# Tuning a minibinder against a DUF4142 protein

The target is a DUF4142 domain-containing protein from Winogradskyella, or possibly one domain of it.

Target sequence: MKKIYLLLLMPLLLFTCDNEKKELMAEFNAFTEKSDSILKVHNSFENTLSDMSSTYDRLYESYKNKNINDSTILRDFEEQAKILERHDAIVRSHSKIIESHKNAEPDYESLDTYGLNEKIEKMKQWHQQMKEDHEVLKEEHESMEKHLAVLEKHIENLDSEN

Starting minibinder: MSNDEIASKLLRLIAQVLDAPDDEDALERAVEAFEDVVDDAGDDVDDDVNRLFDLLYILIEFYEFNQ

Predicted starting complex, target first:
């Protein structure tokens, strides 16, 4: 009974080693297809950042043209600028990671199972970080949109006070 | 060091790494500067600074892994 189980396990171990690389290659290919979905979401955040940056620039130019020094308005602009700068760093970093994932595709077939597994684990970590960052960007974009609308109203009120 | 000062240093390092992708000396200087910022910041930083630490760490790891 036990000897028969041991003999059956030995062929399965050799077969599972060959199957392990095939399974890792399938996992890598599935991650490559997930990269297309991540790229679409990333492009949406690129567009959102561009739109918010344009709105910020328009409002700041409007404020400068009034030639009025208002420390509350200036502080609000400074706070929004810090958020935009952080969002730009995040979005640019994601662009670099996504571009590199696409460019590295030919090299993975030459790796042994250890090297292939290491590459897959790094890709998982990078993709997970990007997903977490996207949740923060989404929440902060909604907040920034409200703050810029309030700021626009404050700037409009400068005209009515004269 | 305030959270705003830490964030500004991290943002400059991120930009340096992104703008000079094939400069190994610049990457080495960025790693050294990153370690200095980690030491200066300590353990009590806000969530925005922590996200920038994570982002710069991943970028450095990405460049080292692909080189």
């Amino acid at each position: 009974m036990k000897k028969i189980y041991l003999l059956l396990l030995m062929p399965l171990l050799l077969f599972t080693c060959d199957n392990e690389k095939k399974e890792l290659m399938a996992e890598f290919n599935a991650f490559t297809e997930k990269s297309d979905s991540i790229l679409k979401v990333h492009n949406s955040f690129e567009n959102t950042l561009s739109d918010m940056s344009s709105t910020y620039d328009r409002l700041y130019e409007s404020y400068k043209n009034k030639n009025i020094n208002d420390s509350t308005i200036l502080r609000d602009f400074e706070e929004q600028a810090k958020i935009l700068e952080r969002h730009d760093a995040i979005v640019r970093s994601h662009s670099k990671i996504i571009e590199s994932h696409k460019n590295a595709e030919p090299d993975y077939e030459s790796l042994d199972t250890y090297g292939l597994n290491e590459k897959i684990e790094k890709m998982k970590q990078w993709h997970q970080q990007m997903k977490e960052d996207h949740e923060v960007l989404k929440e902060e974009h909604e907040s920034m949109e409200k703050h810029l609308a309030v700021l626009e109203k404050h700037i409009e009120n400068l005209d009515s006070e004269n | 060091m305030s959270n705003d000062e830490i964030a500004s240093k991290l943002l400059r390092l991120i930009a340096q790494v992104l703008d000079a992708p094939d400069d190994e000396d610049a990457l080495e200087r960025a790693v050294e500067a990153f370690e200095d910022v980690v030491d200066d910041a300590g353990d009590d930083v806000d969530d925005d600074v922590n996200r920038l630490f994570d982002l710069l760490y991943i970028l450095i790891e990405f460049y080292e892994f692909n080189q």

The site is a helical surface spanning target residues K82 to H101 and E118 to roughly E140, faced by the binder's helices 1 and 3. The binder has 67 residues, so any higher number belongs to the target. All structures and binding outcomes here are computed, not measured. Each step makes substitutions in the template, the best design so far.

## L18F/D19M/Y63H

In the binder, L18 rests on target R92, D19 forms a salt bridge with it, and Y63 leans on K96. Is this variant predicted to bind more strongly?

No, it appears far weaker. F18 spreads across R92, S93 and K96, but M19 and H63 find no stable partner. Their losses may outweigh the broader phenylalanine contact.

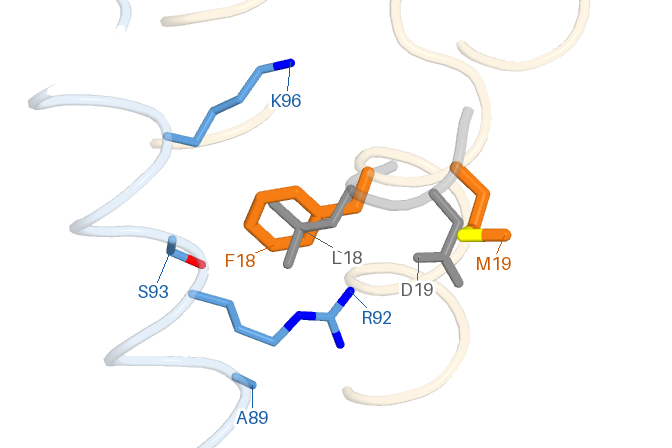
L18F/D19M near target R92, S93 and K96, with old side chains gray, new ones orange and target residues blue. Here and below, any dashes link polar atoms that lie close in one sampled model; the description keeps to bonds found in a majority of the models.

## R51E/E61I/F65L

R51 and E61 pair with target E140 and K122 respectively, while F65 covers E118, K119, K122 and W126. Should we expect these substitutions to help?

No, expect a steep decline, with no reliable pose. Both charge pairs are removed, and E51 could repel E140.

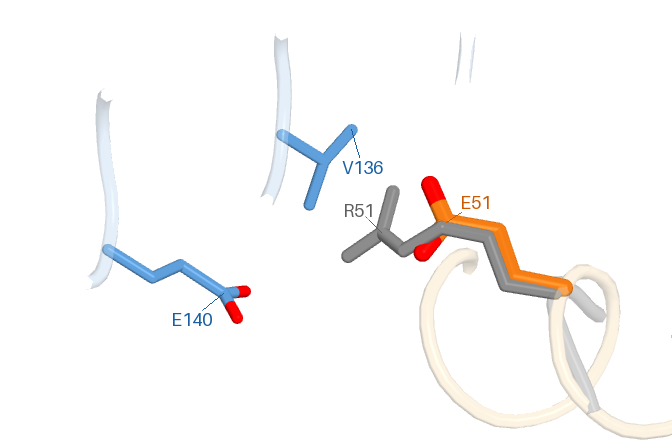
R51E overlaid on the template's pose, near target V136 and E140.

## L11Y/E61S/F65A

L11 touches target E85, while E61 and F65 both lie against K122. Would skipping this variant mean missing a better binder?

Yes, it is predicted to bind better and becomes the template. The pose shifts: Y11 lies across R86, A89 and I90, S61 hydrogen-bonds to K122, and A65 loses contact. Tyrosine's larger surface may compensate for that and for lost salt bridges at binder D4 and D48.

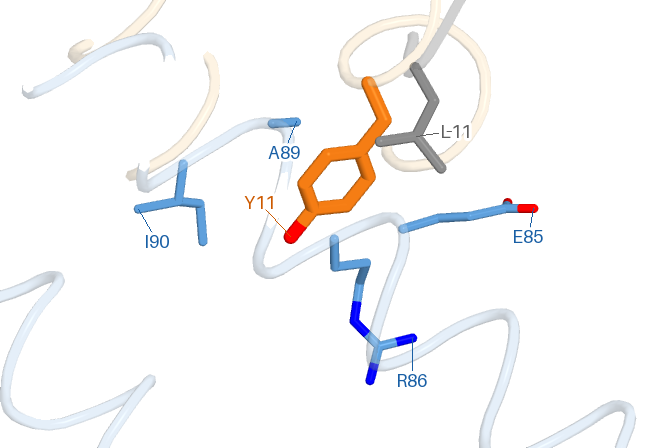
L11Y beside target E85, R86, A89 and I90.

## L18D/F62R/N66D

L18 covers target R92, S93 and K96, F62 sits among I97, S100, H101, K122 and W126, and N66 grazes S100. Does predicted binding drop?

Yes, sharply, and the binder cannot be placed with confidence. Putting charges where two hydrophobic side chains packed is probably costly.

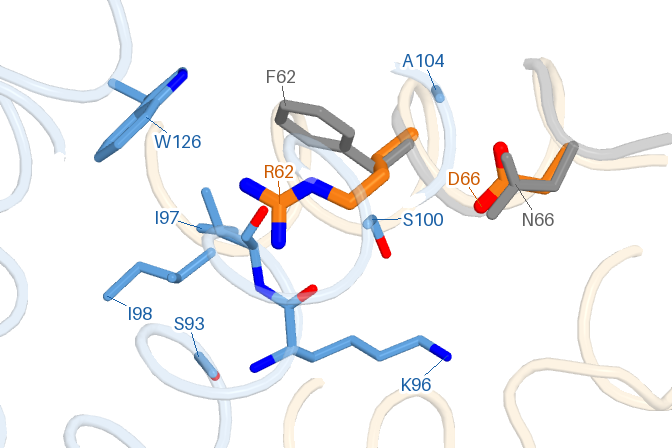
F62R/N66D overlaid on the template's pose, near target I97, S100, A104 and W126.

## Y11Q/L55Q/F62L

Y11 and L55 both touch target I90, and F62 lies against I97 and W126. Does this variant look stronger in the model?

No, it looks much weaker. Q11 hydrogen-bonds to the R86 backbone and Q55 to D133, but both leave I90, and L62 no longer reaches H101 or K122. The new polar bonds apparently cannot replace the lost packing.

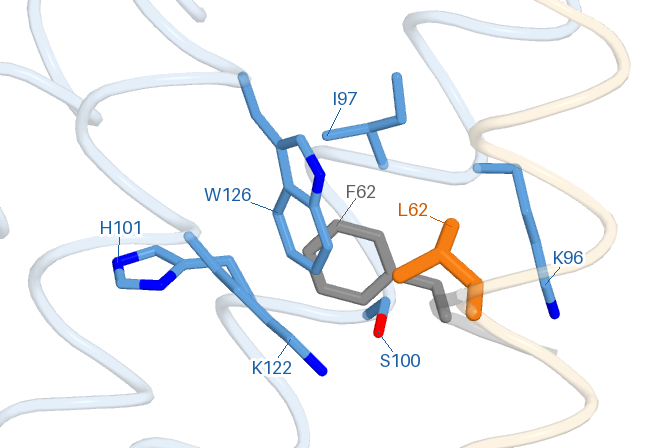
F62L beside target I97, S100, H101 and W126.

## Y11Q/L55K/S61W

Y11 covers target R86, A89 and I90, L55 meets I90, S93 and Q129, and S61 bonds to K122. Should we expect an improvement?

No, expect a large decline, without a dependable pose. Lysine against the hydrophobic I90 is one plausible cause.

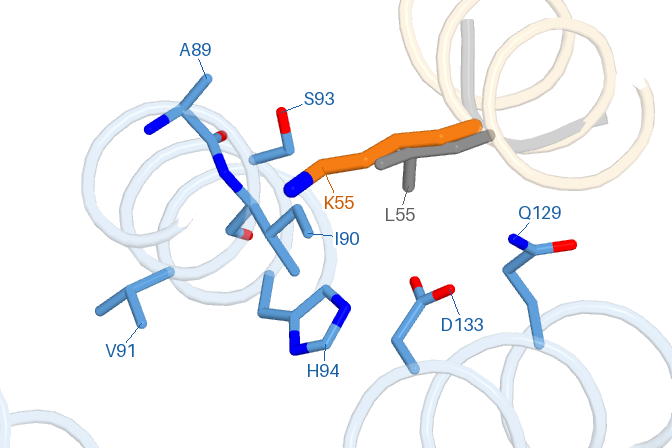
L55K overlaid on the template's pose, near target I90, S93 and D133.

## I58M/L59M/A65F

I58 touches target I97, Q125, W126 and Q129, L59 touches S93 and K96, and A65 has no steady partner. Would leaving this variant out cost us a better binder?

Yes, predicted binding improves, making it the new template. M58 keeps I97, W126 and Q129, M59 reaches I97, and the restored F65 again covers E118, K119, K122 and W126. Binder D4 also regains K82. The returning ring and the flexible methionines may all contribute.

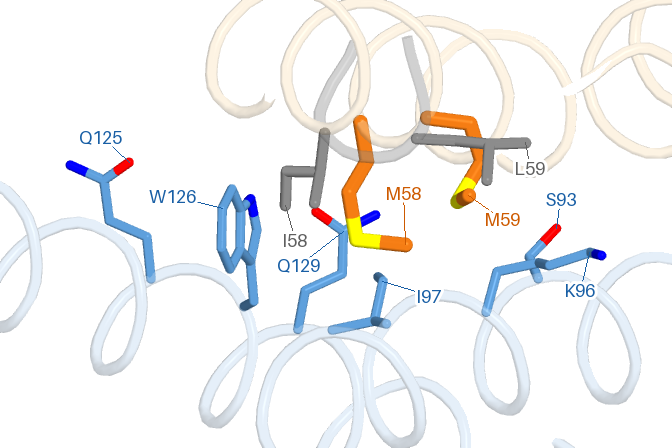
I58M/L59M near target S93, I97, W126 and Q129.

## D4Y/D54E

D4 forms a salt bridge with target K82, while D54 has no steady contact. Does computed binding fall?

Yes, it falls. Y4 rests on K82 without a complementary charge, E54 only brushes Q129, and binder Y11 leaves R86. The lost charge pair may be responsible.

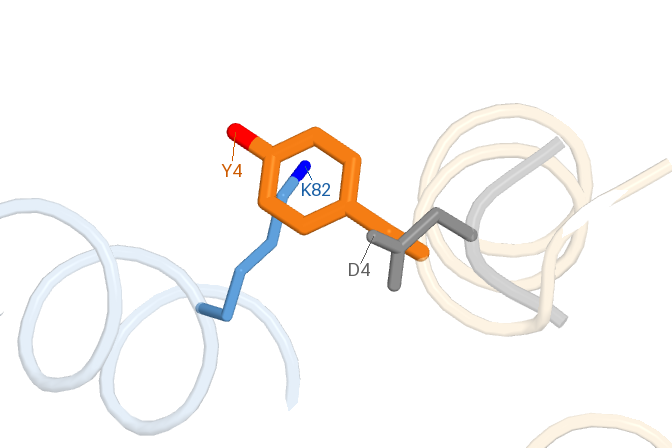
D4Y beside target K82.

## D48T/L55M/M59Q

D48 pairs with target R86, L55 covers A89, I90 and S93, and M59 touches S93 and I97. Is stronger binding predicted?

No, it appears weaker, and the pose changes. M55 moves to Q125, W126 and Q129, while T48 and Q59 make only glancing contact. The original side chains may have helped hold helix 3 in register.

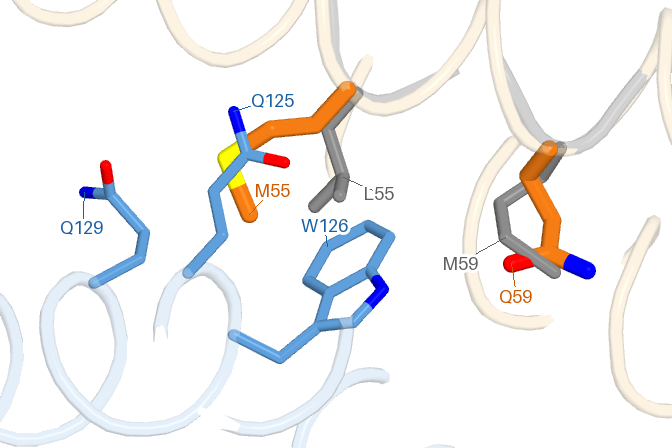
L55M/M59Q near target Q125, W126 and Q129, with the old binder overlaid on the new pose.

## L18I/D48G

L18 lies on target R92, S93 and K96, and D48 pairs with R86 but also sits near the acidic E140. Should we expect a gain?

No, expect no meaningful change, so the template stays. I18 keeps R92 and K96, and G48 hardly reaches R86. Losing an attraction and a repulsion together may roughly cancel.

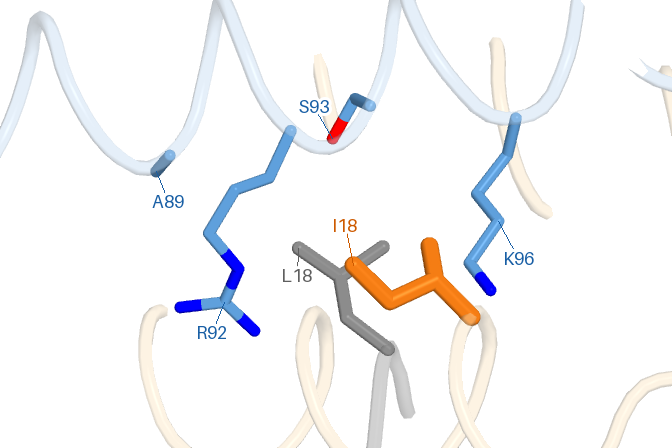
L18I beside target R92, S93 and K96.

## Y11N/D19G/F62R

Y11 bonds to the target's R86 backbone, D19 pairs with R92, and F62 touches K96, I97, S100 and W126. Would passing this over forfeit a better binder?

No, predicted binding is far worse, and no trustworthy pose emerges. Removing both aromatic rings probably strips away too much packing.

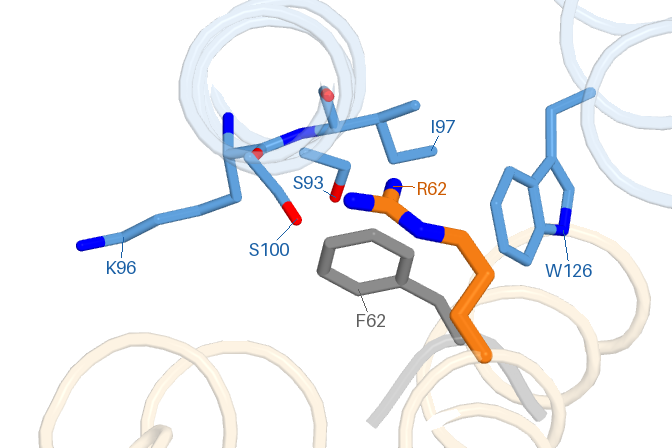
F62R overlaid on the template's pose, near target K96, I97 and W126.

## L18I/L52Y/F62Y

L18 touches target R92, S93 and K96, L52 rests on R86, and F62 lies against I97 and W126. Does modelled binding slip?

Yes, it slips. Y62 hydrogen-bonds to S100, and Y52 bonds to the R86 backbone while binder Y11 loses that bond. The tyrosines may compete there, though the contacts don't settle the cause.

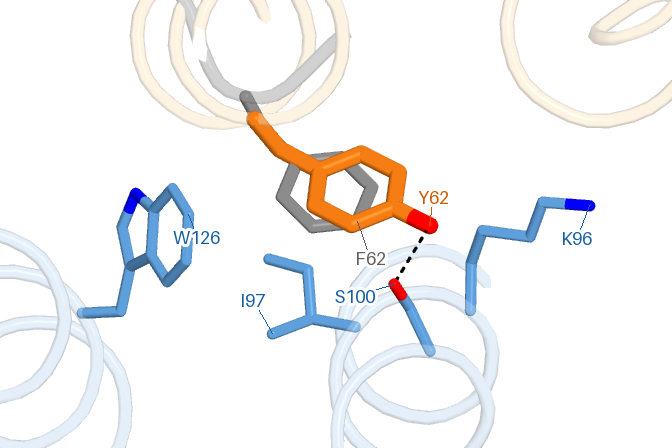
F62Y beside target K96, I97, S100 and W126.

## Y11A/L18F

Y11 covers target E85, R86 and A89, and L18 covers R92, S93 and K96. Is this variant predicted to hold on more tightly?

No, it appears far weaker. A11 keeps only E85, while F18 has the same partners as leucine. That points to the lost tyrosine, although F18 has now appeared in two poor variants.

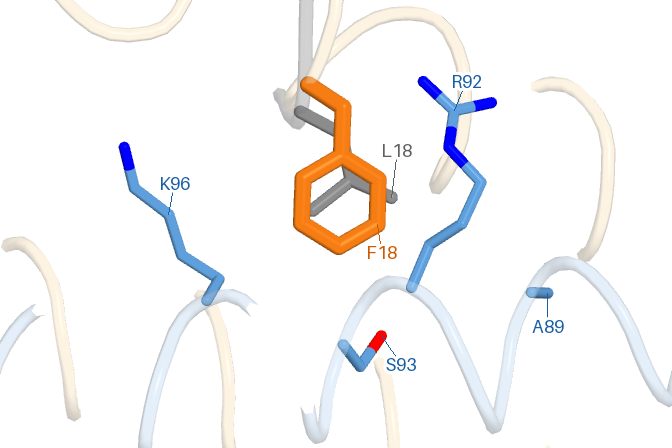
L18F beside target R92, S93 and K96.

## D48G/Y63F

D48 sits between target R86 and E140, and Y63 only skims K96. Should we expect better binding?

Yes, an improvement is expected, and this becomes the template. G48 all but releases R86, F63 settles on K96 and I97, and binder M58 and F62 reach M130 and H101 respectively. D48G was neutral alongside L18I, which hints that shedding the hydroxyl at 63 helps, but neither substitution was tried alone.

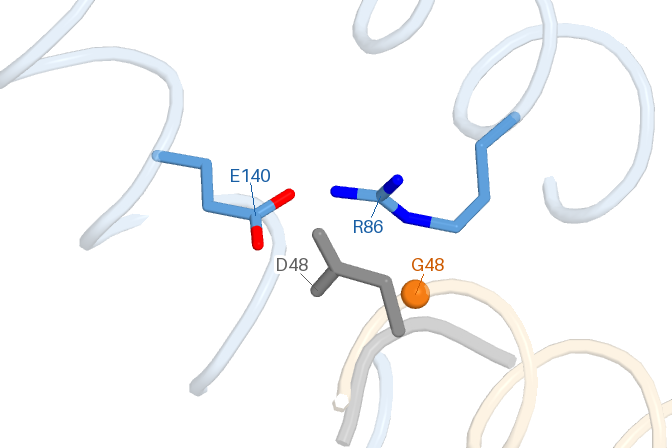
D48G near target R86 and E140.

## L55P/F62Q/F65P

L55 covers target A89, I90 and S93, F62 lies against I97 and W126, and F65 touches E118, K119 and K122. Would omitting this variant lose us a better binder?

No, predicted binding plunges. In a different pose, P55 grazes Q129, Q62 meets K122, and P65 has no stable contact. Prolines probably distort helix 3, compounding the lost hydrophobic surface.

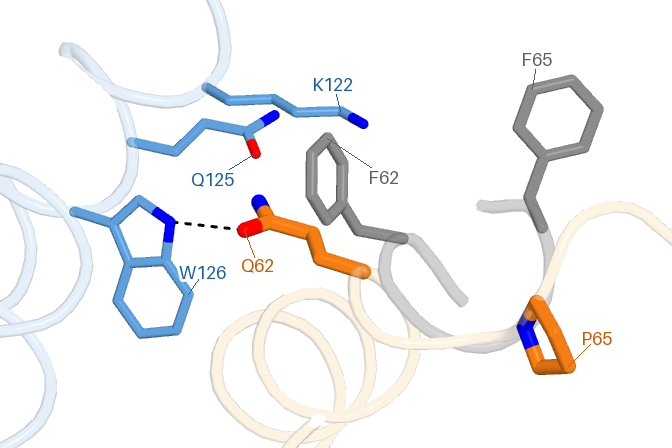
F62Q/F65P near target K122, Q125 and W126, with the old binder overlaid on the new pose.

## Y11K/M58I

Y11 spans target E85, R86 and A89, and M58 reaches I97, W126, Q129 and M130. Does predicted binding decline?

Yes, steeply. K11 pairs with E85 but leaves R86 and A89, while I58 touches Q125 and loses I97 and M130. A salt bridge seems a poor trade for this much packing.

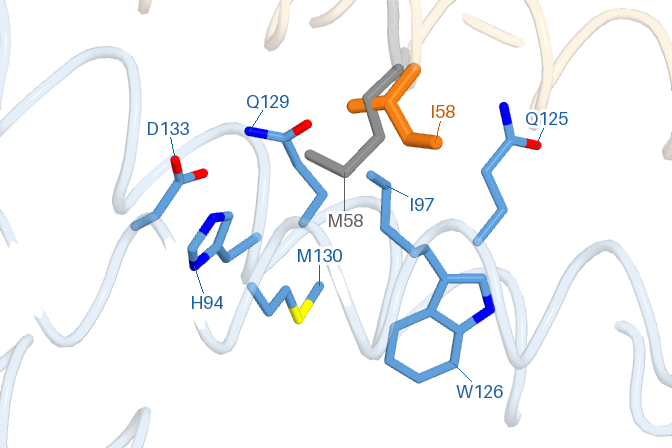
M58I among target I97, Q125, W126, Q129 and M130.

## R51M/M59K/N66I

R51 rests on target R86 and V136, M59 touches S93, and N66 hydrogen-bonds to K119. Is this variant computed to bind more strongly?

No, it appears much weaker, with no credible pose. K59 would bring a positive charge near K96, and I66 cannot keep the side-chain hydrogen bond; either could matter.

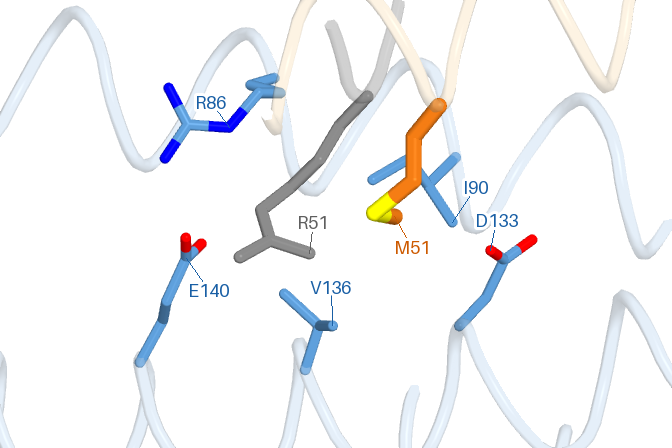
R51M overlaid on the template's pose, near target R86, V136 and E140.

## What this target wants

The best design carries L11Y/D48G/I58M/L59M/E61S/Y63F. It is predicted to bind far better than the start, with a confidently modelled interface.

Final sequence: MSNDEIASKLYRLIAQVLDAPDDEDALERAVEAFEDVVDDAGDDVDDGVNRLFDLLYMMISFFEFNQ

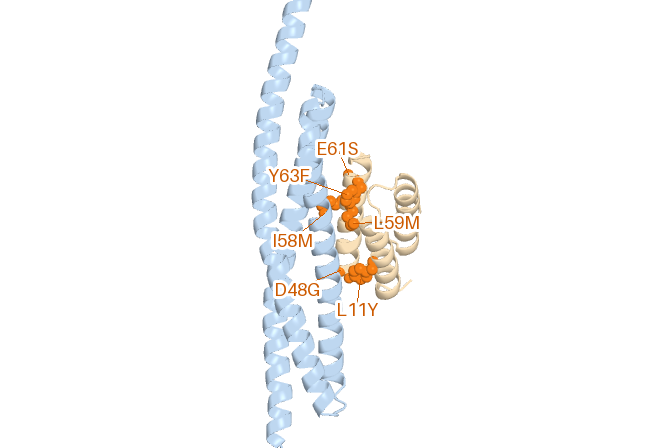
The final complex, with the target pale blue, the binder pale orange and side chains that differ from the start as orange spheres.

Substitutions always came in groups, so individual preferences are inferences. On binder helix 1, the predictions favor tyrosine at 11, covering target E85, R86 and A89 and bonding to the R86 backbone. They also favor an acid at 4 for K82 and an aliphatic side chain at 18 against R92 and K96.

On helix 3, they favor a hydrophobic stripe: L55 against target A89 and I90, M58 reaching W126 and M130, M59 over S93, F62 against I97 and W126, and F63 against K96 and I97. At its edges, R51 and L52 rest on R86, while F65 and N66 meet K119. The salt bridges at binder 48 and 61 appear dispensable.

The predictions argue against prolines in helix 3, charged or polar replacements at 55, 59 and 62, and giving up the ring at 11. Although the site is rich in charged residues, it seems to reward close packing more than extra polar bonds.